User: Which surface of the target, a HEAT repeat domain-containing protein from Streptomyces, does this antibody Fv cover?

Target: MSRMPVSASLILEFVRNIAASDPRVRELAADQVTDLASSYSLTDGRVLTGVLATAALCEEDPAALEAQLNAIIQLGPLAEPDMVAILQALDVDELPGELGDYVRDILEG

Starting antibody: VH: QVQLQESGPGLVKPSQTLSLTCSFSGFSSSATIYSIGWIRQPSGKGLEWLAHILSDGMPLYNPSLKSRLTISKDTSKNQVSLKITSVTAADTAVYFCARGEFGESLLDSWGQGTLVTVSS VL: DIQMTQSTSSLSASVGDRVTITCRASQSVGSALNWYQQKPGKAVKLLIYWADELESGVPSRFSGSGSGTDYTLTISSLQQEDFATYFCQQFRLSSWTFGQGTKLEIK

Predicted structure:
């Protein structure tokens, strides 16, 4: 046992804040998920991936979107293909900066 | 109103384990996730976050000190404890406990602090 | 880790002055930044959260501003009770870090 698992209460708090009305809270929540990326069970990692991917589809704030996509990248093997497939709905050519490359990397990896 | 009070040994010898206790009261605790954290300040220096523990018992540690730290809570006594192993003179500091709301990570209520001196 | 730098360790000012204290992060913290006040023998007090939100009970002469890596705490008209040490703290990452503090002293 190399790491203490993240509590269910913390997982649910992340889920709530990823969907918060304030984009600063959504951005912070995604970064907090990233901070603990080595600590998730497979099940919790899949849940967080699905929530992050769904949030990214609806995200209008570029900083929050970047944080959400980066969190998916940093979840690594936990970000399984079935959970990120919905990102195919994003128009990668219309995303600002390098965010289209993030989406391509997630879908191809 | 939230109140926190630190309790510690005052003096600890090098290589020993430092044990600190935070007693707290005045929390409106149902349904709200909160944290109790430990922060220290060596004389004339800045603040260093050590650890915090969530209301459900999940601990988070400063990565640079994690191998030496253990934080735990006793819900029946409204107490949070911190242990720091293998202390040296560098661990001499005023130790504060503080309460925060998770998600915003602000520390809105602090204790007065307790001085711990590591000296032979 | 995100390092927080308060380039001025000590600042002298007079009652009535406008005072600005700065804090720089080693990388963007996206306004995830708090300001605290510390006086000898007293509990540390939260002043500002989310870079510019005033904590309840804190006088309106205190304000915060900034974005990205550069943040400021401003006291618009310094009062006798404002002589203290001021710390910034980032919470963008779960490994919270503080600036080393700026001591505000009477001139």
């Amino acid at each position: 046992m190399s790491r203490m698992p993240v509590s269910a209460s913390l997982i649910l708090e992340f889920v709530r804040n990823i969907a918060a009305s304030d984009p600063r809270v959504r951005e912070l929540a995604a970064d907090q998920v990233t901070d603990l990326a080595s600590s998730y069970s497979l099940t919790d990692g899949r849940v967080l991936t699905g929530v992050l991917a769904t949030a990214a589809l609806c995200e209008e704030d570029p900083a929050a979107l970047e944080a959400q996509l980066n969190a998916i990248i940093q979840l690594g093997p936990l970000a399984e293909p079935d959970m990120v497939a919905i990102l195919q709905a994003l128009d990668v050519d219309e995303l600002p900066g390098e965010l289209g490359d993030y989406v391509r990397d997630i879908l191809e990896g | 109103q939230v109140q926190l009070q630190e309790s510690g040994p005052g003096l600890v010898k090098p290589s020993q384990t430092l044990s600190l206790t935070c007693s707290f009261s005045g929390f409106s605790s149902s349904a709200t996730i909160y944290s109790i954290g430990w922060i220290r300040q060596p004389s004339g220096k800045g603040l260093e976050w050590l650890a915090h523990i969530l209301s459900d018992g999940m601990p988070l540690y400063n990565p640079s000190l994690k191998s030496r730290l253990t934080i735990s809570k006793d819900t029946s006594k409204n107490q949070v404890s911190l242990k720091i192993t293998s202390v040296t003179a560098a661990d001499t500091a005023v130790y504060f406990c503080a309460r925060g709301e998770f998600g915003e990570s602000l520390l809105d209520s602090w204790g007065q602090g307790t001085l711990v001196t590591v000296s032979s | 880790d995100i390092q927080m730098t308060q380039s001025t360790s000590s600042l002298s000012a007079s009652v009535g002055d406008r005072v600005t204290i700065t804090c720089r992060a080693s990388q963007s913290v996206g306004s995830a930044l708090n300001w605290y006040q510390q006086k000898p023998g007293k509990a540390v007090k939260l002043l500002i959260y989310w870079a510019d939100e005033l904590e309840s009970g804190v006088p309106s002469r205190f304000s915060g501003s900034g974005s990205g890596t550069d943040y400021t705490l401003t006291i618009s008209s310094l009062q006798q009770e404002d002589f203290a040490t001021y710390f910034c703290q980032q919470f963008r990452l779960s490994s919270w870090t503080f600036g080393q503090g700026t001591k505000l002293e009477i001139k």

Model: It covers a helical face and adjoining loops. The heavy chain lies over the target's Val6, Leu10, Phe14 and Leu36, while the light chain meets Leu28 and the charged Arg24, Glu27, Asp31 and Asp35. Antibody residues are marked heavy or light and numbered sequentially along each chain; unmarked residues are the target's. All structures and outcomes here are computed, with no experimental confirmation.

User: What happens on mutating heavy aspartate 56 to serine?

Model: This is expected to reduce affinity, so the starting design remains the current lead. Heavy Asp56, in CDR-H2, rests against Ser7 and hydrogen bonds to it. Serine may be too short to do the same, but the variant's placement is too uncertain to tell.

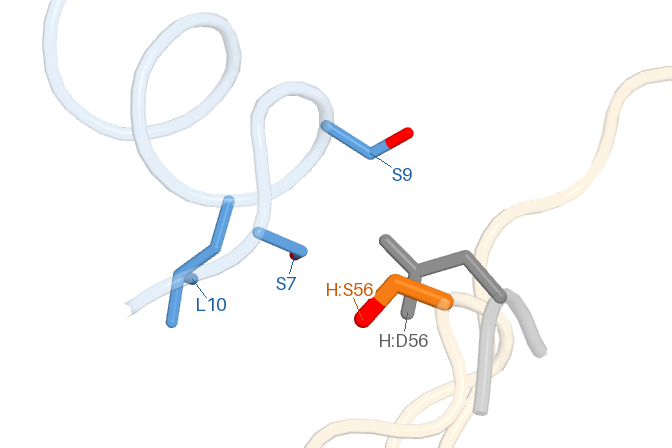
Heavy aspartate 56 to serine, overlaid on the earlier pose, with the old side chain gray, the new one orange and target Ser7, Ser9 and Leu10 blue. Only one of the repeated predictions is pictured each time, with dashes for its possible hydrogen bonds; the text counts only contacts that most of the models share.

User: And heavy leucine 60 to phenylalanine?

Model: The modelled interaction gets much stronger, and the mutation is kept. Leucine only grazes Leu36, whereas phenylalanine sits against it, and heavy Met58 gains contact with Met4. The larger ring probably covers this hydrophobic patch more fully.

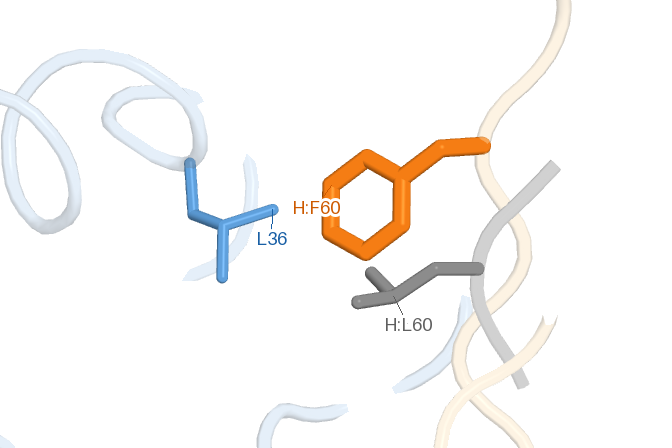
Heavy leucine 60 to phenylalanine, beside target Leu36.

User: What about heavy phenylalanine 102 to leucine?

Model: It is predicted to be advantageous and joins the current lead. In CDR-H3, the ring's contacts with Leu10, Glu13, Phe14 and Gln32 give way to a backbone hydrogen bond with Gln32. Light Leu93 gains a backbone bond to Asp35 and light Ser31 reaches Arg24, although light Phe91 loses its packing with Leu28. A smaller side chain may let both chains settle better.

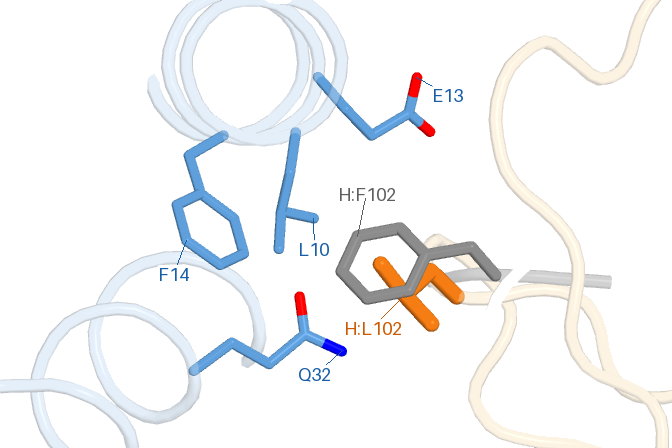
Heavy phenylalanine 102 to leucine, among target Leu10, Glu13, Phe14 and Gln32.

User: Suppose the next step takes heavy leucine 102 to tyrosine.

Model: That is predicted to destabilize the complex, so leucine stays. Tyrosine touches Leu10, Phe14 and Gln32 but lacks the backbone bond, and light Arg92 moves from Asp31 to Glu27. Both aromatic residues trail leucine, suggesting that a ring here disturbs the wider fit.

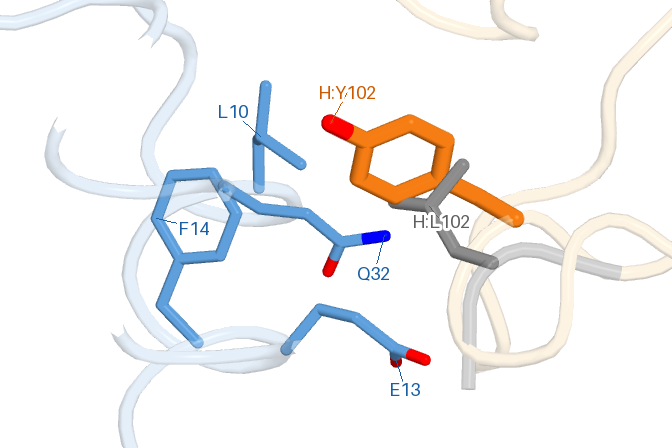
Heavy leucine 102 to tyrosine, with target Leu10, Glu13, Phe14 and Gln32.

User: How does heavy isoleucine 33 to leucine fare?

Model: It is predicted to be tolerated, without benefit, and is not kept. Either isomer in CDR-H1 contacts Ser9, Leu10 and Glu13, consistent with their similar size and chemistry. Other contacts shuffle, and heavy Leu102 loses its bond to Gln32, so that bond seems dispensable.

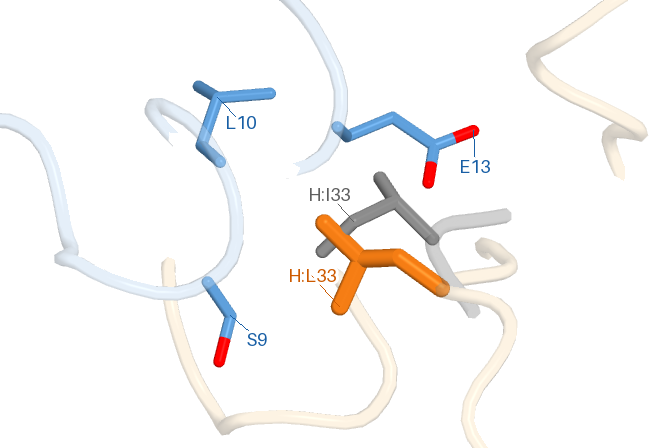
Heavy isoleucine 33 to leucine, near target Ser9, Leu10 and Glu13.

User: What if one step combines heavy serine 105 to threonine, light arginine 92 to tyrosine and light serine 94 to threonine?

Model: The modelled interaction gets far weaker, and the current lead stands. Light Arg92, in CDR-L3, forms a salt bridge with Asp35 and a hydrogen bond to the Asp31 backbone. Tyrosine bonds to Asp31 and touches Leu28 but has no charge. Light Thr94 adds bonds to Asp35, heavy Thr105 loses a faint contact with Leu28, and the antibody shifts on the target. The missing salt bridge is a plausible cause, but this step isolates no single mutation.

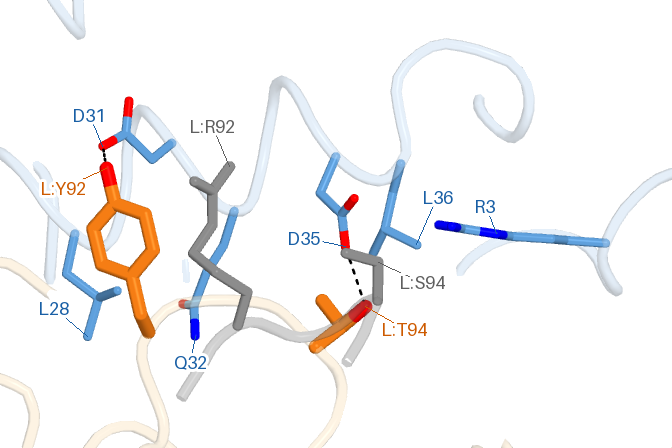
Light arginine 92 to tyrosine and light serine 94 to threonine, around target Leu28, Asp31, Asp35 and Leu36.

User: And heavy serine 105 to aspartate, alone?

Model: Predicted affinity is essentially unchanged, so serine stays. Aspartate makes fuller contact with Leu28, and heavy Leu102 picks up Glu13. A charged group probably earns little against a hydrophobic side chain.

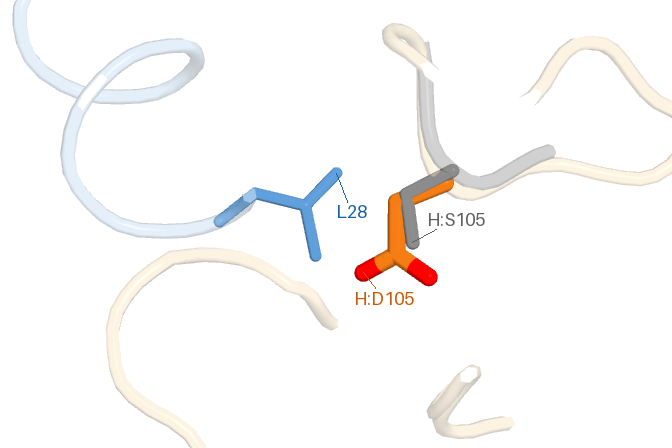
Heavy serine 105 to aspartate, beside target Leu28.

User: What does light phenylalanine 91 to glutamine do?

Model: This mutation is expected to enhance affinity and is carried forward. The ring only brushes Leu28 in the current lead, and glutamine has no consistent target contact. Light Arg92 gains packing with Asp35, while heavy Met58 loses Met4. Removing an underused ring may help the neighbouring arginine settle, though direct contacts do not explain the gain.

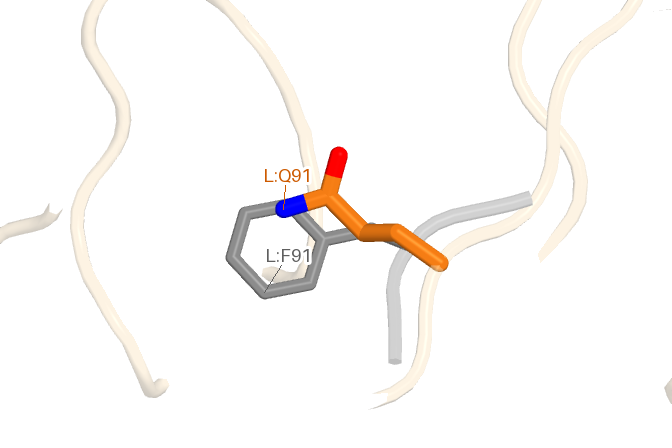
Light phenylalanine 91 to glutamine, with no target residue close enough to draw.

User: How about heavy methionine 58 to tyrosine?

Model: The modelled interaction stays about as strong, and the current lead keeps methionine. Tyrosine retains the contacts with Val6 and Leu36, adds Met4 and Pro5, and hydrogen bonds to Ser39. Touching more of the target brings no clear advantage here.

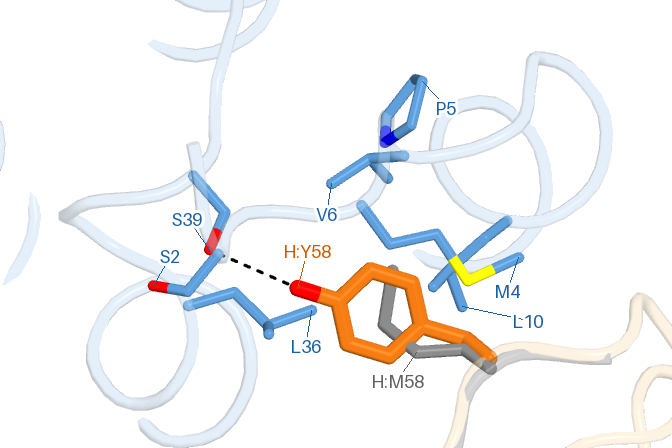
Heavy methionine 58 to tyrosine, near target Met4, Pro5, Val6, Leu36 and Ser39.

User: And heavy methionine 58 to tyrosine together with heavy threonine 32 to serine and heavy leucine 106 to glycine?

Model: The combination is predicted to stabilize the complex, and all three enter the current lead. Heavy Tyr58 hydrogen bonds to Arg3 and Ser39 and lies against Met4, Val6 and Leu36. Heavy position 32 still only skims Glu13, and heavy position 106 has no lasting target contact either way. Light Ser31 gains a bond to Glu27 and light Ala32 meets Leu28, while heavy Leu102 loses its backbone bond. Since the tyrosine alone is neutral, the other mutations probably matter, perhaps by adjusting the loops, but their shares cannot be separated.

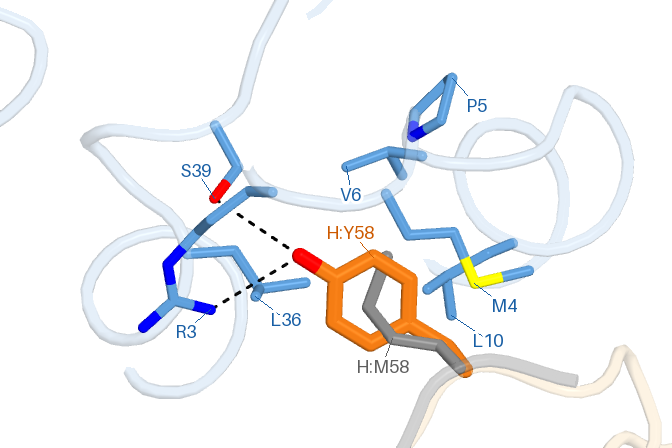
Heavy methionine 58 to tyrosine, with target Arg3, Met4, Val6, Leu36 and Ser39.

User: What follows from heavy serine 35 to glycine, heavy tyrosine 58 to isoleucine and heavy leucine 102 to phenylalanine?

Model: Together they are predicted to be severely damaging, and none is kept. Heavy Ile58 holds Val6 and Leu36 but gives up Met4 and the bonds to Arg3 and Ser39. Heavy Phe102 adds contact with Leu10, yet restores a ring disfavored earlier. Heavy position 35 stays off the target, and light Ser31 loses its bond to Glu27. Any of the three could contribute.

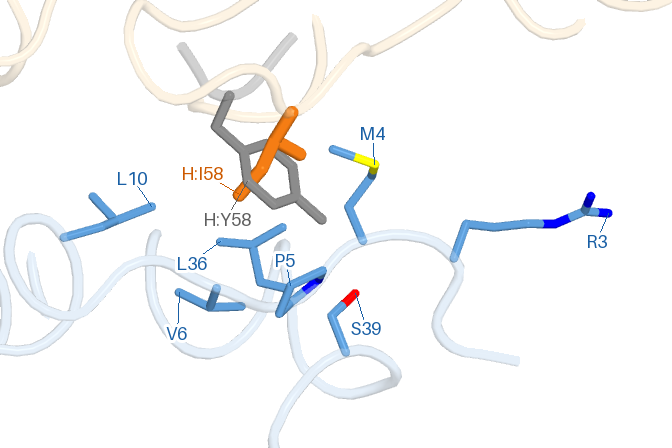
Heavy tyrosine 58 to isoleucine, among target Arg3, Met4, Val6, Leu36 and Ser39.

User: What about light arginine 92 to tyrosine by itself?

Model: It is expected to reduce affinity, so arginine remains. The salt bridge to Asp35 and the bond to the Asp31 backbone disappear, leaving a glancing contact with Asp35. This acidic patch appears to favor a long, positively charged partner.

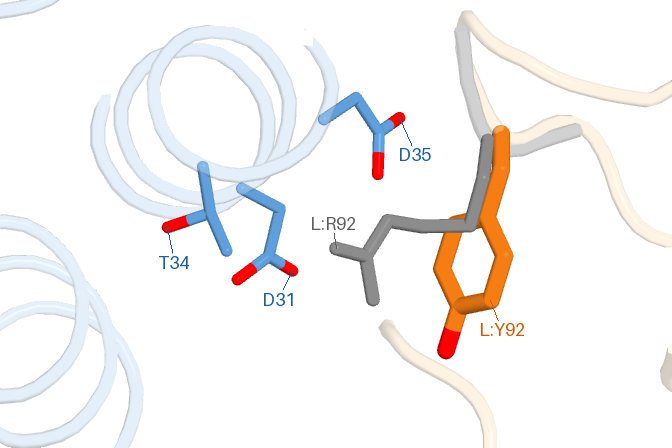
Light arginine 92 to tyrosine, near target Asp31, Thr34 and Asp35.

User: Take heavy aspartate 56 to glutamine, heavy leucine 102 to threonine and light glutamate 53 to arginine as one step.

Model: They are predicted to destabilize the complex greatly, leaving the current lead in place. Heavy Gln56 trades the Ser7 bond for contact with Leu10, and heavy Thr102 keeps Glu13 but loses Phe14 and Gln32. Light Arg53, in CDR-L2, pairs with Asp22 but puts a positive charge beside Arg24, where glutamate forms a salt bridge. Repulsion and lost packing may both count, though neither is isolated.

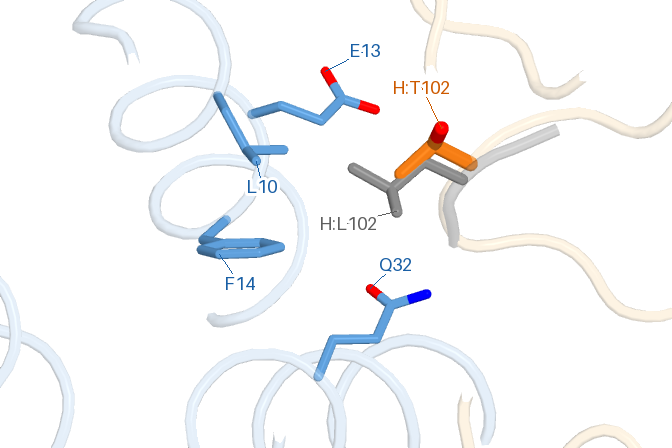
Heavy leucine 102 to threonine, with target Leu10, Glu13, Phe14 and Gln32.

User: And heavy tyrosine 58 to phenylalanine?

Model: The swap is predicted to be tolerated, with no gain, so tyrosine stays. Without the hydroxyl, the bonds to Arg3 and Ser39 go, but the ring covers Met4, Pro5, Val6 and Leu36. Heavy Leu102 also gains Leu10 and a backbone bond to Gln32. The hydroxyl's bonds seem either minor or readily compensated.

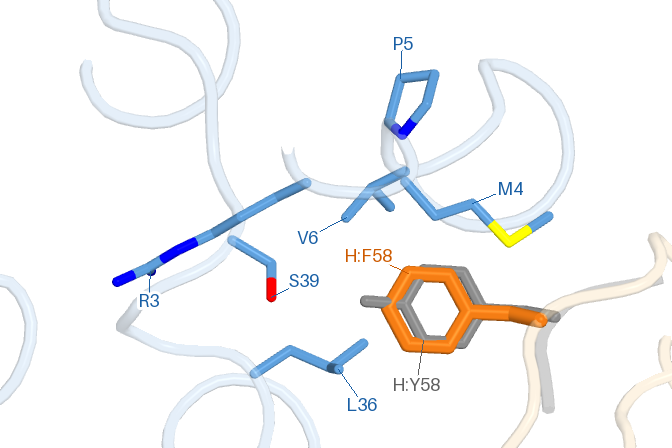
Heavy tyrosine 58 to phenylalanine, near target Arg3, Met4, Pro5, Val6, Leu36 and Ser39.

User: What happens with light tryptophan 50 to glutamate?

Model: This is expected to reduce affinity sharply and is not kept. The tryptophan in CDR-L2 spans Arg24, Val25 and Leu28. Glutamate retains only Arg24 of these and brings its negative charge near Asp22, while light Ala32 also loses Leu28. Lost hydrophobic cover and charge repulsion are the likely causes.

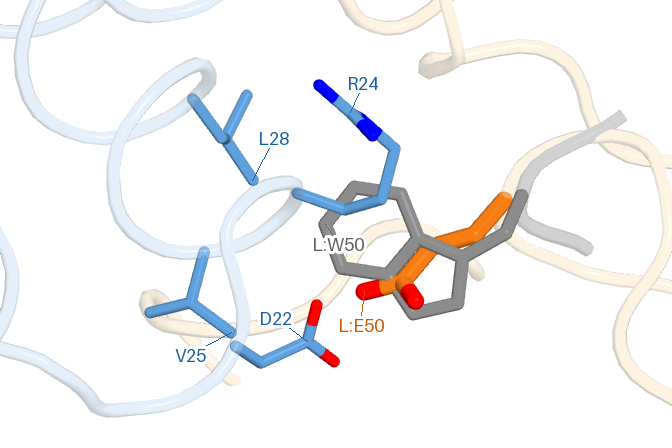
Light tryptophan 50 to glutamate, among target Asp22, Arg24, Val25 and Leu28.

User: Which design comes out best overall?

Model: The current lead, whose interface is confidently modelled and predicted to be far stronger than the starting one. It carries heavy Ser32, Tyr58, Phe60, Leu102 and Gly106, plus light Gln91.

Its sequence: VH: QVQLQESGPGLVKPSQTLSLTCSFSGFSSSASIYSIGWIRQPSGKGLEWLAHILSDGYPFYNPSLKSRLTISKDTSKNQVSLKITSVTAADTAVYFCARGELGESGLDSWGQGTLVTVSS VL: DIQMTQSTSSLSASVGDRVTITCRASQSVGSALNWYQQKPGKAVKLLIYWADELESGVPSRFSGSGSGTDYTLTISSLQQEDFATYFCQQQRLSSWTFGQGTKLEIK

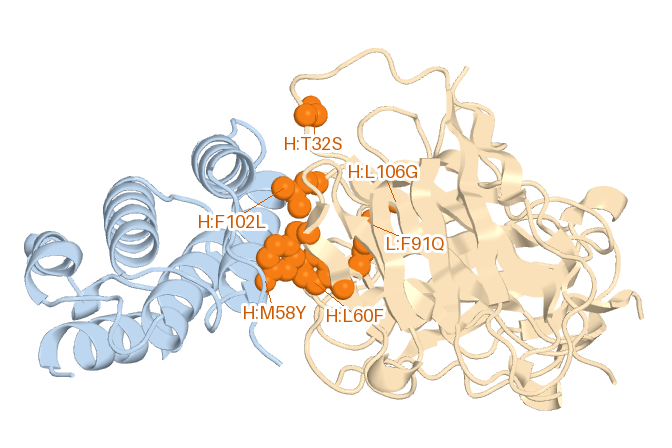
The whole complex, with the target pale blue, the antibody pale orange and side chains that differ from the start as orange spheres.

User: What does this target want from a binder?

Model: On the heavy chain, the predictions favor phenylalanine at 60 against target Leu36, leucine at 102 beside target Phe14, and aspartate at 56 for target Ser7. Heavy position 33 accepts isoleucine or leucine, and heavy position 58 takes tyrosine or phenylalanine over the target's Met4 and Val6.

On the light chain, they favor tryptophan at 50 across target Val25 and Leu28, arginine at 92 for target Asp31 and Asp35, and glutamine over phenylalanine at 91. Light Leu93 and Ser94 add backbone bonds to the target's Asp35. Light Glu53 seems to suit Arg24, although that evidence comes from combined mutations.

The predictions disfavor aromatic rings at heavy 102, serine at heavy 56, an acidic replacement for light Trp50 and loss of the charge at light 92. Extra contacts alone are a poor guide to predicted affinity.